Engineer: The target is the bacterial sporulation initiation inhibitor protein Soj: MGKIIAITNQKGGVGKTTTSVNLSACVAEAGRRTLIIDIDPQGNATSGLGAADFRHTVYEVLLGSIGAEQAVVDTGFDGLKLIPSGIALAGAEIELVGLDEREGLLKAALSKLRDSFDYIFVDCPPSLGLLTLNALTAADSVLVPIQCEYYALEGVGQLMNTVKLVRRKLNPNLAVEGIVLTMFDARTNLGAQVVSEVRKHFPKEAFEAVIPRNVRLSEAPSYGIPIHRYDARCNGTAAYRALAAELIGRNEGKAR

The starting nanobody, numbered sequentially along its chain, is: QVQLQESGGGLVQAGGSLRLSCAASGRTSSIAVIGWFRQAPGKEREFVAAVIWYNGKTYYADSVKGRFTISRDNAKNTVFLQMNSLKPEDTAVYYCAGAENAAGLTEPERYDYWGKGTQVTVSS

Co-folded model of the target and the binder:
């Protein structure tokens, strides 16, 4: 049964979608059957993987008008499949609020699909709305990208409070997969101090892999290609491969 | 190893059209980009057009934009360059090239695999 990992942060611009796309791609590259679900109405994970001309989106899956498997598309990258986002998702919170068990729609839709994958990643919008609550209710764990900046520890605190609330109300089994520090700039003292402080306060949760500020990571989405096929030798690729290996090691006990 | 084979070159009058083909074989799953480059006598090899293998997104040099169209047929592992409204300045050897990574797709040094080239001659 595949593990569902929600990728979330309520603050935009922290590398959430970059992490969703590139971590899932590198986990797939490591030989795991991998699904990424784009539940963000902006659709940046969908466009970042170059998906176009798909017939169905996560919106129809949440409504229950199709089975989740009918929305799965091939990304063209070995081992990686996608459930895309679409424009209709922007109004979905209004339409979904009236449904029974409206926070559990994604969980119900994924119940059979989990057997087809080793890892399922959900790219959440940068808010704590009904779409994010659907992802957190369905998830086994949450992975949180946090930008290396002054407010990083405050951001972790807000995450922990959110996890406690969801665990109490919606998903008692929700765990913290970990904290991924992003946009690290080795040239600054602030970056190194933030990494040190987060590791000191959250030694179990903080991933050893740190994602650098990297121009190739900024460029790749406009080409619709994950970083490892955009530029295999850049620091961004090395970092996401390291993060994927660390994630797999945490969940499987040993490198395969 | 990937092998690339161009075809479709020839002699054409100004204003005419040609369609070049690039057939890819071997480990084609390693290709991220197929590009077309051209080299006129005494000139350096220059970028013409490229297509992203996975998603079909296309890129063109300014000198050919609106006149040339690159497309792919993934079922046949073939990329096409439709060249319309040809000018004498388009006369060159046209090379098909493949890259394992998409970064720098306009730069010939970023391409890992090259065809032998096909001559296109546009007479005035």
């Amino acid at each position: 049964m595949g593990k569902i990992i929600a990728i979330t942060n309520q603050k935009g611009g922290v590398g959430k979608t970059t992490t969703s796309v590139n971590l899932s791609a590198c986990v797939a590259e490591a030989g795991r059957r991998t699904l990424i679900i784009d539940i963000d109405p902006q659709g940046n994970a969908t466009s970042g993987l170059g998906a176009a001309d798909f017939r169905h989106t996560v919106y129809e899956v949440l409504l229950g008008s199709i089975g989740a498997e009918q929305a799965v598309v091939d990304t063209g990258f070995d081992g990686l499949k996608l459930i895309p986002s679409g424009i209709a998702l922007a109004g979905a919170e209004i339409e979904l609020v009236g449904l029974d068990e409206r926070e559990g729609l994604l969980k119900a839709a994924l119940s059979k699909l989990r057997d087809s994958f080793d890892y399922i990643f959900v790219d959440c919008p940068p808010s704590l709305g009904l779409l994010t609550l659907n992802a957190l209710t369905a998830a086994d764990s949450v992975l949180v990208p946090i930008q290396c900046e002054y407010y990083a520890l405050e951001g972790v605190g807000q995450l922990m409070n959110t996890v406690k609330l969801v665990r109490r109300k919606l998903n008692p089994n929700l765990a913290v997969e970990g904290i991924v520090l992003t946009m690290f700039d080795a040239r600054t003292n602030l970056g190194a101090q933030v990494v040190s402080e987060v590791r000191k306060h959250f030694p179990k949760e903080a991933f050893e892999a740190v994602i650098p500020r990297n121009v190739r990571l900024s460029e790749a989405p406009s080409y619709g290609i994950p970083i490892h096929r955009y530029d295999a030798r850049c620091n961004g690729t090395a970092a996401y491969r390291a993060l994927a290996a660390e994630l797999i090691g945490r969940n499987e006990g040993k490198a395969r | 190893q990937v092998q690339l084979q161009e075809s479709g070159g020839g002699l054409v009058q100004a204003g005419g059209s040609l369609r070049l083909s690039c057939a890819a074989s071997g480990r084609t799953s390693s290709i991220a980009v197929i590009g077309w480059f051209r080299q006129a006598p005494g000139k350096e090899r220059e970028f013409v057009a490229a297509v992203i293998w996975y998603n079909g997104k296309t890129y063109y040099a300014d000198s050919v934009k609106g006149r040339f169209t690159i497309s792919r047929d993934n079922a046949k592992n073939t990329v096409f360059l439709q060249m319309n409204s040809l000018k004498p300045e388009d006369t060159a050897v046209y090379y098909c090239a493949g890259a394992e990574n998409a970064a720098g797709l306009t730069e010939p040094e970023r391409y890992d695999y090259w065809g032998k080239g096909t001559q296109v001659t546009v007479s005035s």

Analyst: All structures and outcomes here come from comparing computed models of the interface, not from measurements.

Engineer: How does A103V alter the way the binder recognises the target?

Analyst: Predicted recognition improves, and this design becomes the incumbent. Like alanine, valine in CDR3 rests against Soj's R216, Y230 and D231 and shares a backbone hydrogen bond with Y230. Its two extra methyl groups probably fill that site better, even though the binder's R110 loses its salt bridge to D231.

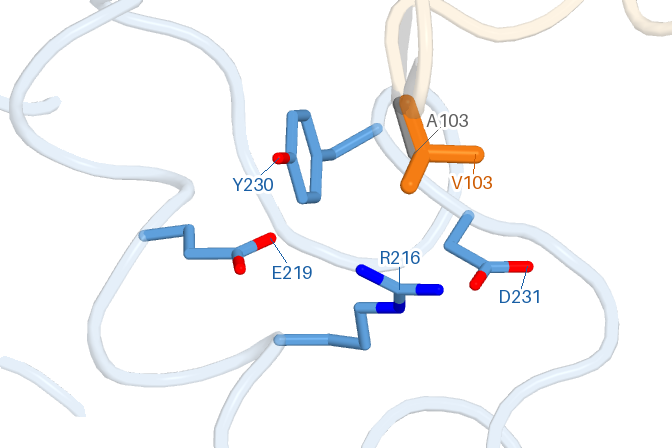
A103V is shown with the old side chain in gray, the new one in orange, and target residues R216, E219, Y230 and D231 in blue. Here and below, any dashes link polar atoms that lie close in one sampled model; the text follows the consensus of the predictions, so the two can differ.

Engineer: Does S30L weaken the interaction?

Analyst: No, the modelled interaction is essentially unaffected, so the incumbent stays. This CDR1 position hydrogen bonds to Soj's R229 through its backbone, which either residue can do. The binder's S29 gains a similar bond, without evident benefit.

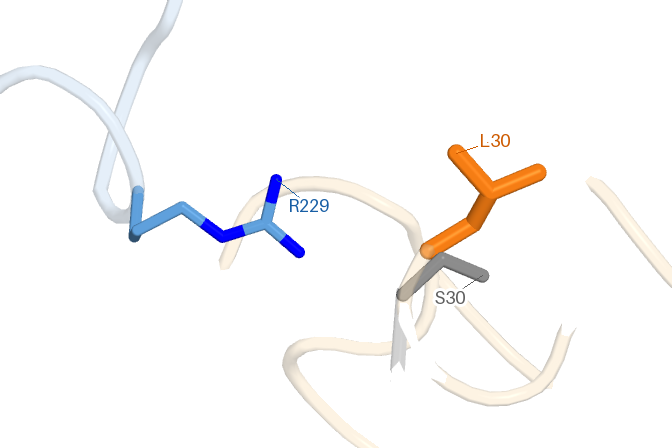
S30L is shown beside target residue R229.

Engineer: Is I52D/Y54L/N55L expected to keep, gain or lose binding?

Analyst: It is likely to lose a great deal, and is dropped. In the incumbent's CDR2, I52 lies against Soj's I225, Y54 meets F77 and R229, and N55 touches G50 and hydrogen bonds to the backbone of Y223 and G224. The variant cannot be placed reliably, so its contacts are unknown. Putting a charge beside a hydrophobic residue and removing hydrogen-bonding groups could both hurt, but the edits cannot be separated.

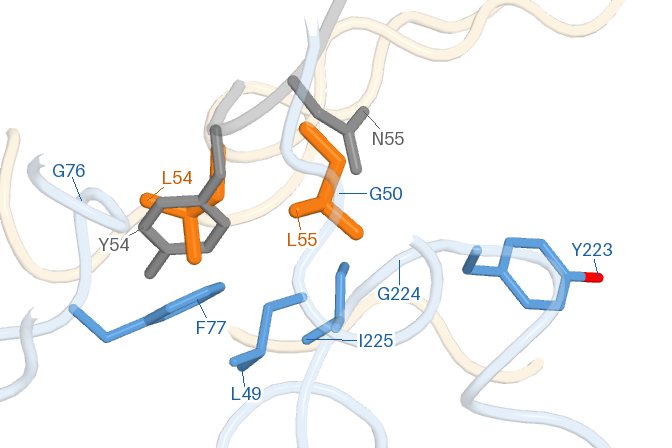
Y54L and N55L are laid onto the earlier pose, near target residues G50, F77, Y223, G224 and I225.

Engineer: Is S30L/A32V/N101G worse at binding than the incumbent?

Analyst: No, it is predicted to be better, and all three edits carry forward. L30 keeps the backbone bond to Soj's R229, the binder's S29 adds another, and V32 packs against R229 where alanine only grazed it. In CDR3, N101 hydrogen bonded to the backbone of Soj's R229 and A232 and lay along Y230 to A232, whereas glycine hardly reaches the target. Backbone bonds from the binder's A102 to R229 and V103 to Y230 also go. Since S30L alone was neutral, valine's packing or glycine's flexibility may be responsible, but neither is isolated.

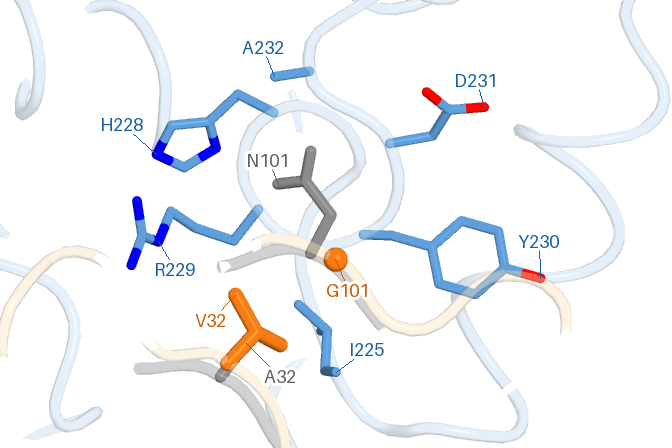
N101G and A32V are shown with target residues I225 and H228 through A232.

Engineer: Does I31Y/I52H/R110D bind more tightly than the incumbent?

Analyst: No, far less tightly by prediction, so it is set aside. Beforehand, the binder's I31 skims Soj's R229, I52 packs against Y223 and I225, and R110 sits near the similarly charged R216. No trustworthy pose emerges afterwards. Polar histidine may suit the hydrophobic contact poorly, though either other edit could be to blame.

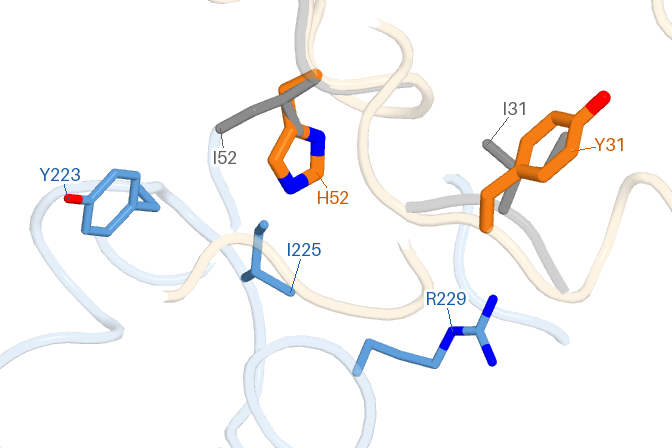
I52H and I31Y are overlaid on the earlier pose, with target residues Y223, I225 and R229.

Engineer: Describe how Y54S binds compared with the incumbent.

Analyst: It is computed to bind more tightly and takes over as the incumbent. Tyrosine covered Soj's G76, F77 and R229 and hydrogen bonded to R229, while serine touches only F77. However, the binder's V32 now reaches the target's I225, and its K57 reaches Y223. A smaller residue here may let the surrounding loops settle closer.

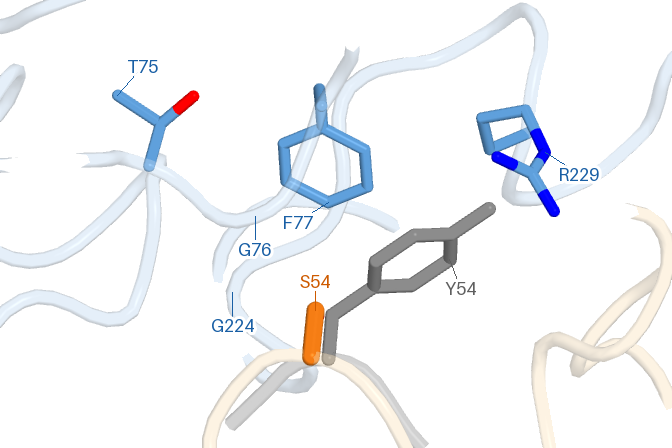
Y54S is shown among target residues T75, G76, F77, G224 and R229.

Engineer: What does V103G do to recognition of the target?

Analyst: Recognition worsens sharply in the prediction, so valine stays. Glycine makes a backbone hydrogen bond with Soj's Y230 but gives up all the packing against R216, Y230 and D231. The contacts just gained by the binder's V32 and K57 disappear too. This site appears to need a side chain to fill it.

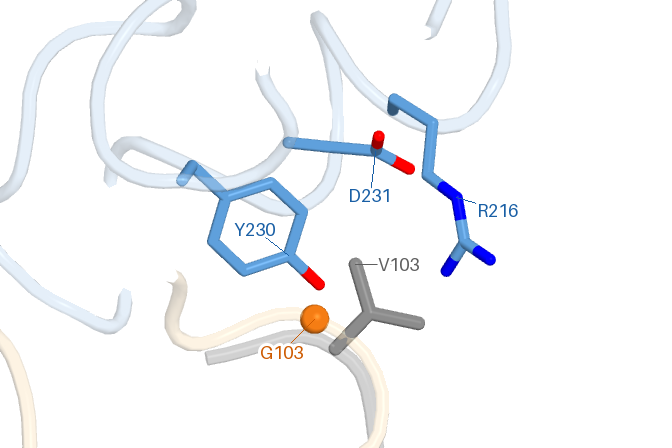
V103G is shown with target residues R216, Y230 and D231.

Engineer: Does N55Y weaken the interaction?

Analyst: Yes, it greatly weakens the modelled interaction and is not kept. Asparagine hydrogen bonds to the backbone of both Y223 and G224 in Soj. Tyrosine retains the Y223 bond and the contact with G50, but merely leans on G224. The binder's K57 also comes off Y223, although its S54 gains contact with the target's G76. The compact amide probably fits this stretch of backbone better than a bulky ring.

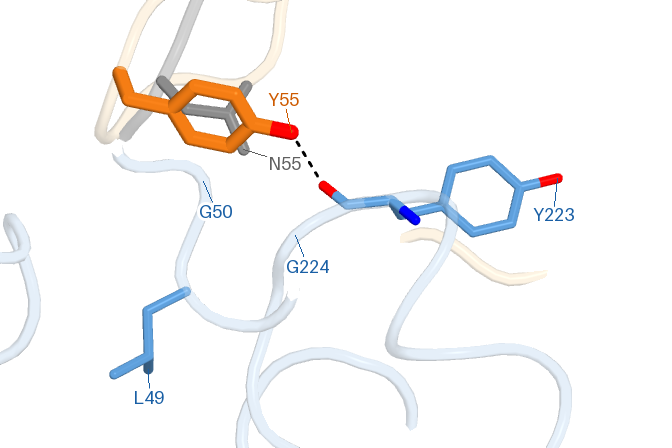
N55Y is shown near target residues L49, G50, Y223 and G224.

Engineer: Should G101A keep, gain or lose binding?

Analyst: It is likely to lose binding, so glycine remains. Both residues only brush Soj's R229 and Y230, and alanine even restores the backbone bonds from the binder's A102 and V103 to those two. The contacts therefore don't explain the loss. Glycine may allow a loop shape that is less comfortable for residues with a side chain.

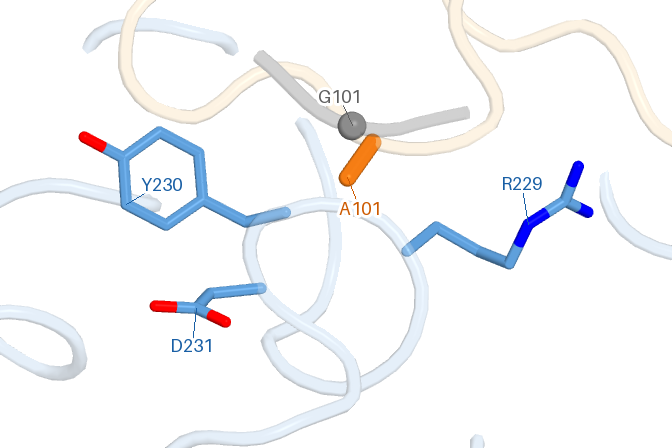
G101A is shown beside target residues R229, Y230 and D231.

Engineer: Is K57S a worse binder than the incumbent?

Analyst: Yes, it is predicted to be worse, and is discarded. This CDR2 lysine hydrogen bonds to the backbone of Soj's S222 and lies against Y223. Serine makes no lasting contact, presumably because it is too short, and the binder's N55 loses its bond to the target's G224.

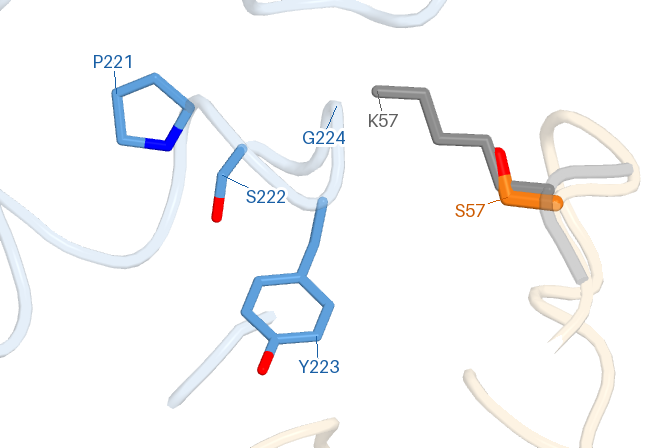
K57S is shown with target residues P221 through G224.

Engineer: Does V103D bind the target more tightly?

Analyst: No, it is expected to bind much less tightly, and the incumbent stands. Aspartate still touches Soj's Y230 and D231 and adds a backbone bond with Y230, but it loses valine's contact with R216 and puts a negative charge beside D231. Repulsion and the cost of burying a carboxylate are plausible causes.

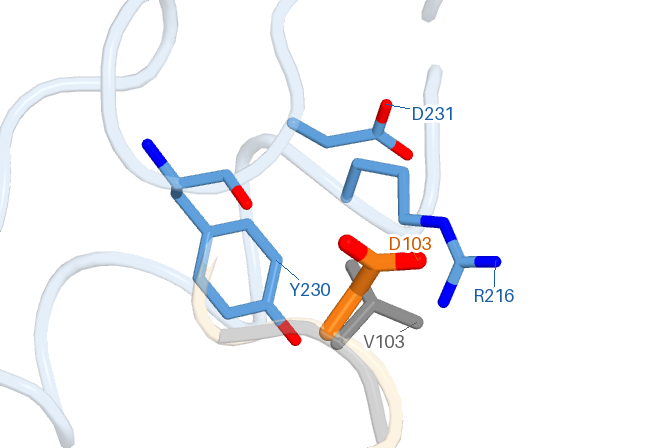
V103D is shown against target residues R216, Y230 and D231.

Engineer: Describe how K57T compares with the incumbent.

Analyst: It binds more weakly in the model, so lysine is retained. Threonine loses both the bond to Soj's S222 and the packing against Y223. This time the binder's N55 keeps its bonds, which suggests that lysine's reach is what both short replacements lack.

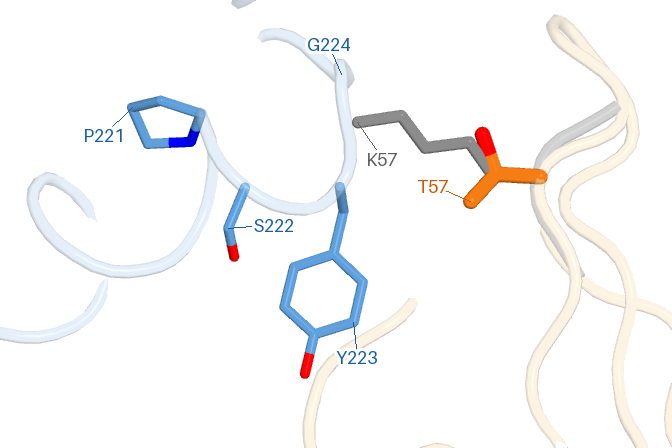
K57T is shown alongside target residues P221 through G224.

Engineer: How does R110K affect recognition?

Analyst: Predicted recognition is about the same, and the edit is not adopted. The CDR3 arginine sits near Soj's positive R216, while lysine has no consistent target contact. Elsewhere, the binder loses L30's bond to R229, V32's contact with I225 and K57's with Y223. Reduced repulsion might offset those losses, or they may simply matter little.

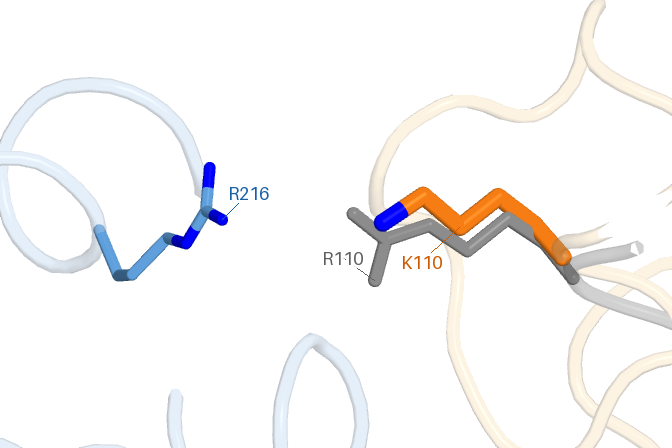
R110K is shown near target residue R216.

Engineer: Does S29D/E100D/V103I weaken the interaction?

Analyst: Yes, the computed interaction is far weaker, so none of these edits is kept. Position 29 still bonds through its backbone to Soj's R229, position 100 still only grazes it, and isoleucine meets the same three target residues as valine. The binder does lose L30's bond to R229 and V32's contact with I225, but that also happened harmlessly with R110K. Isoleucine may be too large, though the contacts neither explain the drop nor single out an edit.

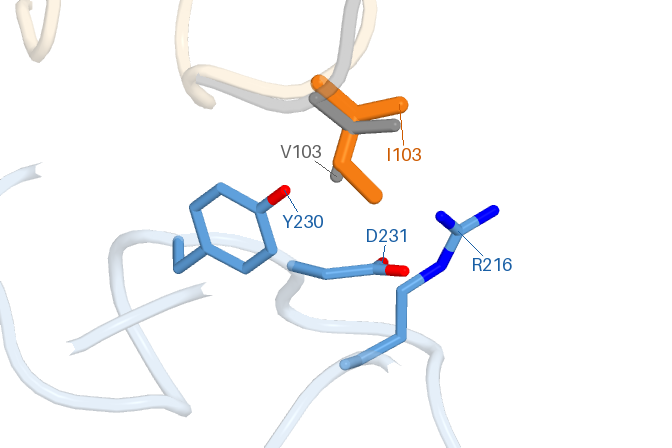
V103I is shown with target residues R216, Y230 and D231.

Engineer: Would you expect A102Q to keep, gain or lose binding?

Analyst: A large loss is predicted, so alanine stays. In CDR3, A102 nestles against Soj's Y230 and shares a backbone hydrogen bond with it. With glutamine, the binder's placement is too uncertain to read contacts from. Such a close approach may leave no room for a long polar side chain.

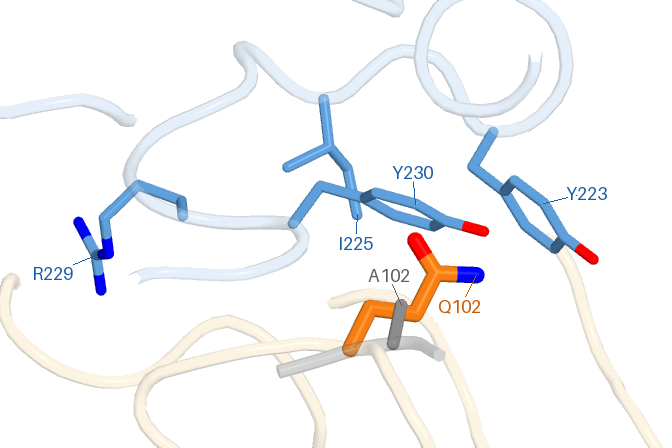
A102Q is shown among target residues Y223, I225, R229 and Y230.

Engineer: Is I31P worse at binding than the incumbent?

Analyst: Yes, worse according to the prediction, and it is left out. Neither residue makes more than glancing contact with Soj's R229, but with proline the binder's S29 and L30 both lose their backbone bonds to it. Proline restricts the backbone and may reshape CDR1, at a cost that a new contact between the binder's I52 and the target's Y223 does not repay.

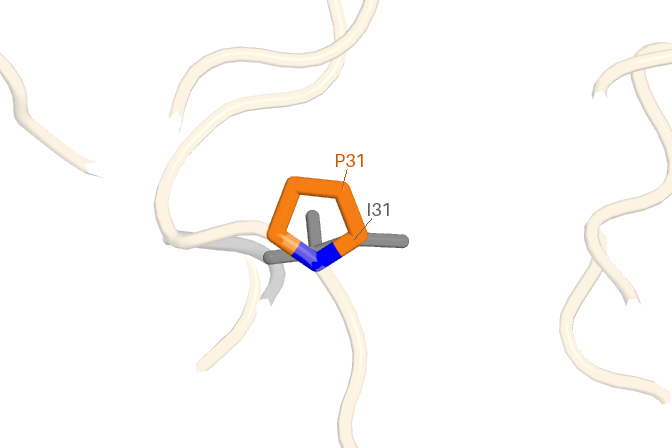
I31P is shown with no target residue close enough to be drawn.

Engineer: Does I52V bind more tightly than the incumbent?

Analyst: No, it is modelled to bind about as tightly, so the incumbent is unchanged. Valine preserves isoleucine's contact with Soj's I225, suggesting that either branched hydrophobic residue can serve here.

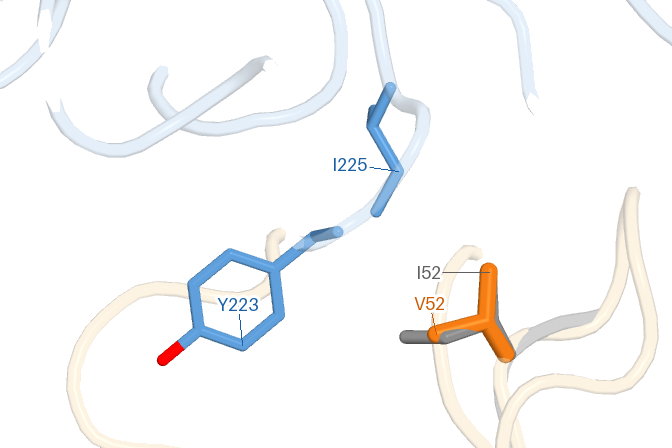
I52V is shown beside target residues Y223 and I225.

Engineer: Which design is best overall?

Analyst: The one carrying S30L/A32V/Y54S/N101G/A103V, which has a confidently modelled interface and is predicted to bind far better than the start: QVQLQESGGGLVQAGGSLRLSCAASGRTSLIVVIGWFRQAPGKEREFVAAVIWSNGKTYYADSVKGRFTISRDNAKNTVFLQMNSLKPEDTAVYYCAGAEGAVGLTEPERYDYWGKGTQVTVSS

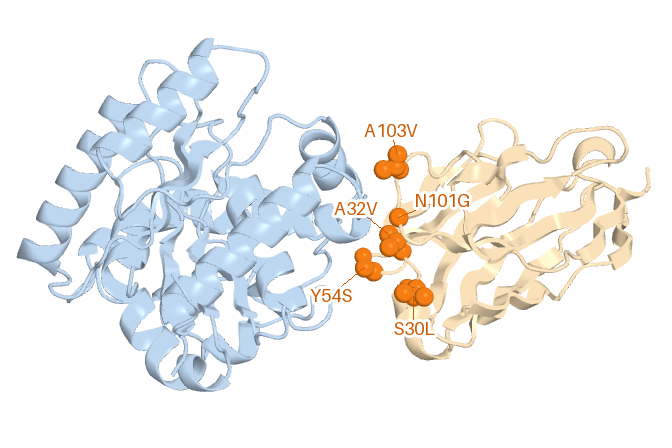
The whole final complex is shown with the target in pale blue, the binder in pale orange, and side chains that differ from the start as orange spheres.

Engineer: What does this target want from a binder?

Analyst: The predictions favor compact residues in CDR3: glycine at 101, alanine at 102 against Soj's Y230, and valine at 103 against R216, Y230 and D231.

In CDR2, they favor isoleucine or valine at 52 against the target's I225, and serine over tyrosine at 54 beside F77. Asparagine at 55 and the long lysine at 57 supply hydrogen bonds to the target's backbone from S222 to G224. The binder's Y59 and L105 both rest on Soj's Y223, though no edit tests them. In CDR1, the favored design holds the target's R229 through the backbone at 29 and 30, with V32 packed alongside.

The predicted liabilities are glycine or a negative charge at 103, larger residues at 55, 101 or 102, short ones at 57, and proline at 31. Polar residues at 52 are suspect too, although they appear only alongside other edits. Overall, the predictions favor side chains that fit their sites over simply adding hydrogen bonds.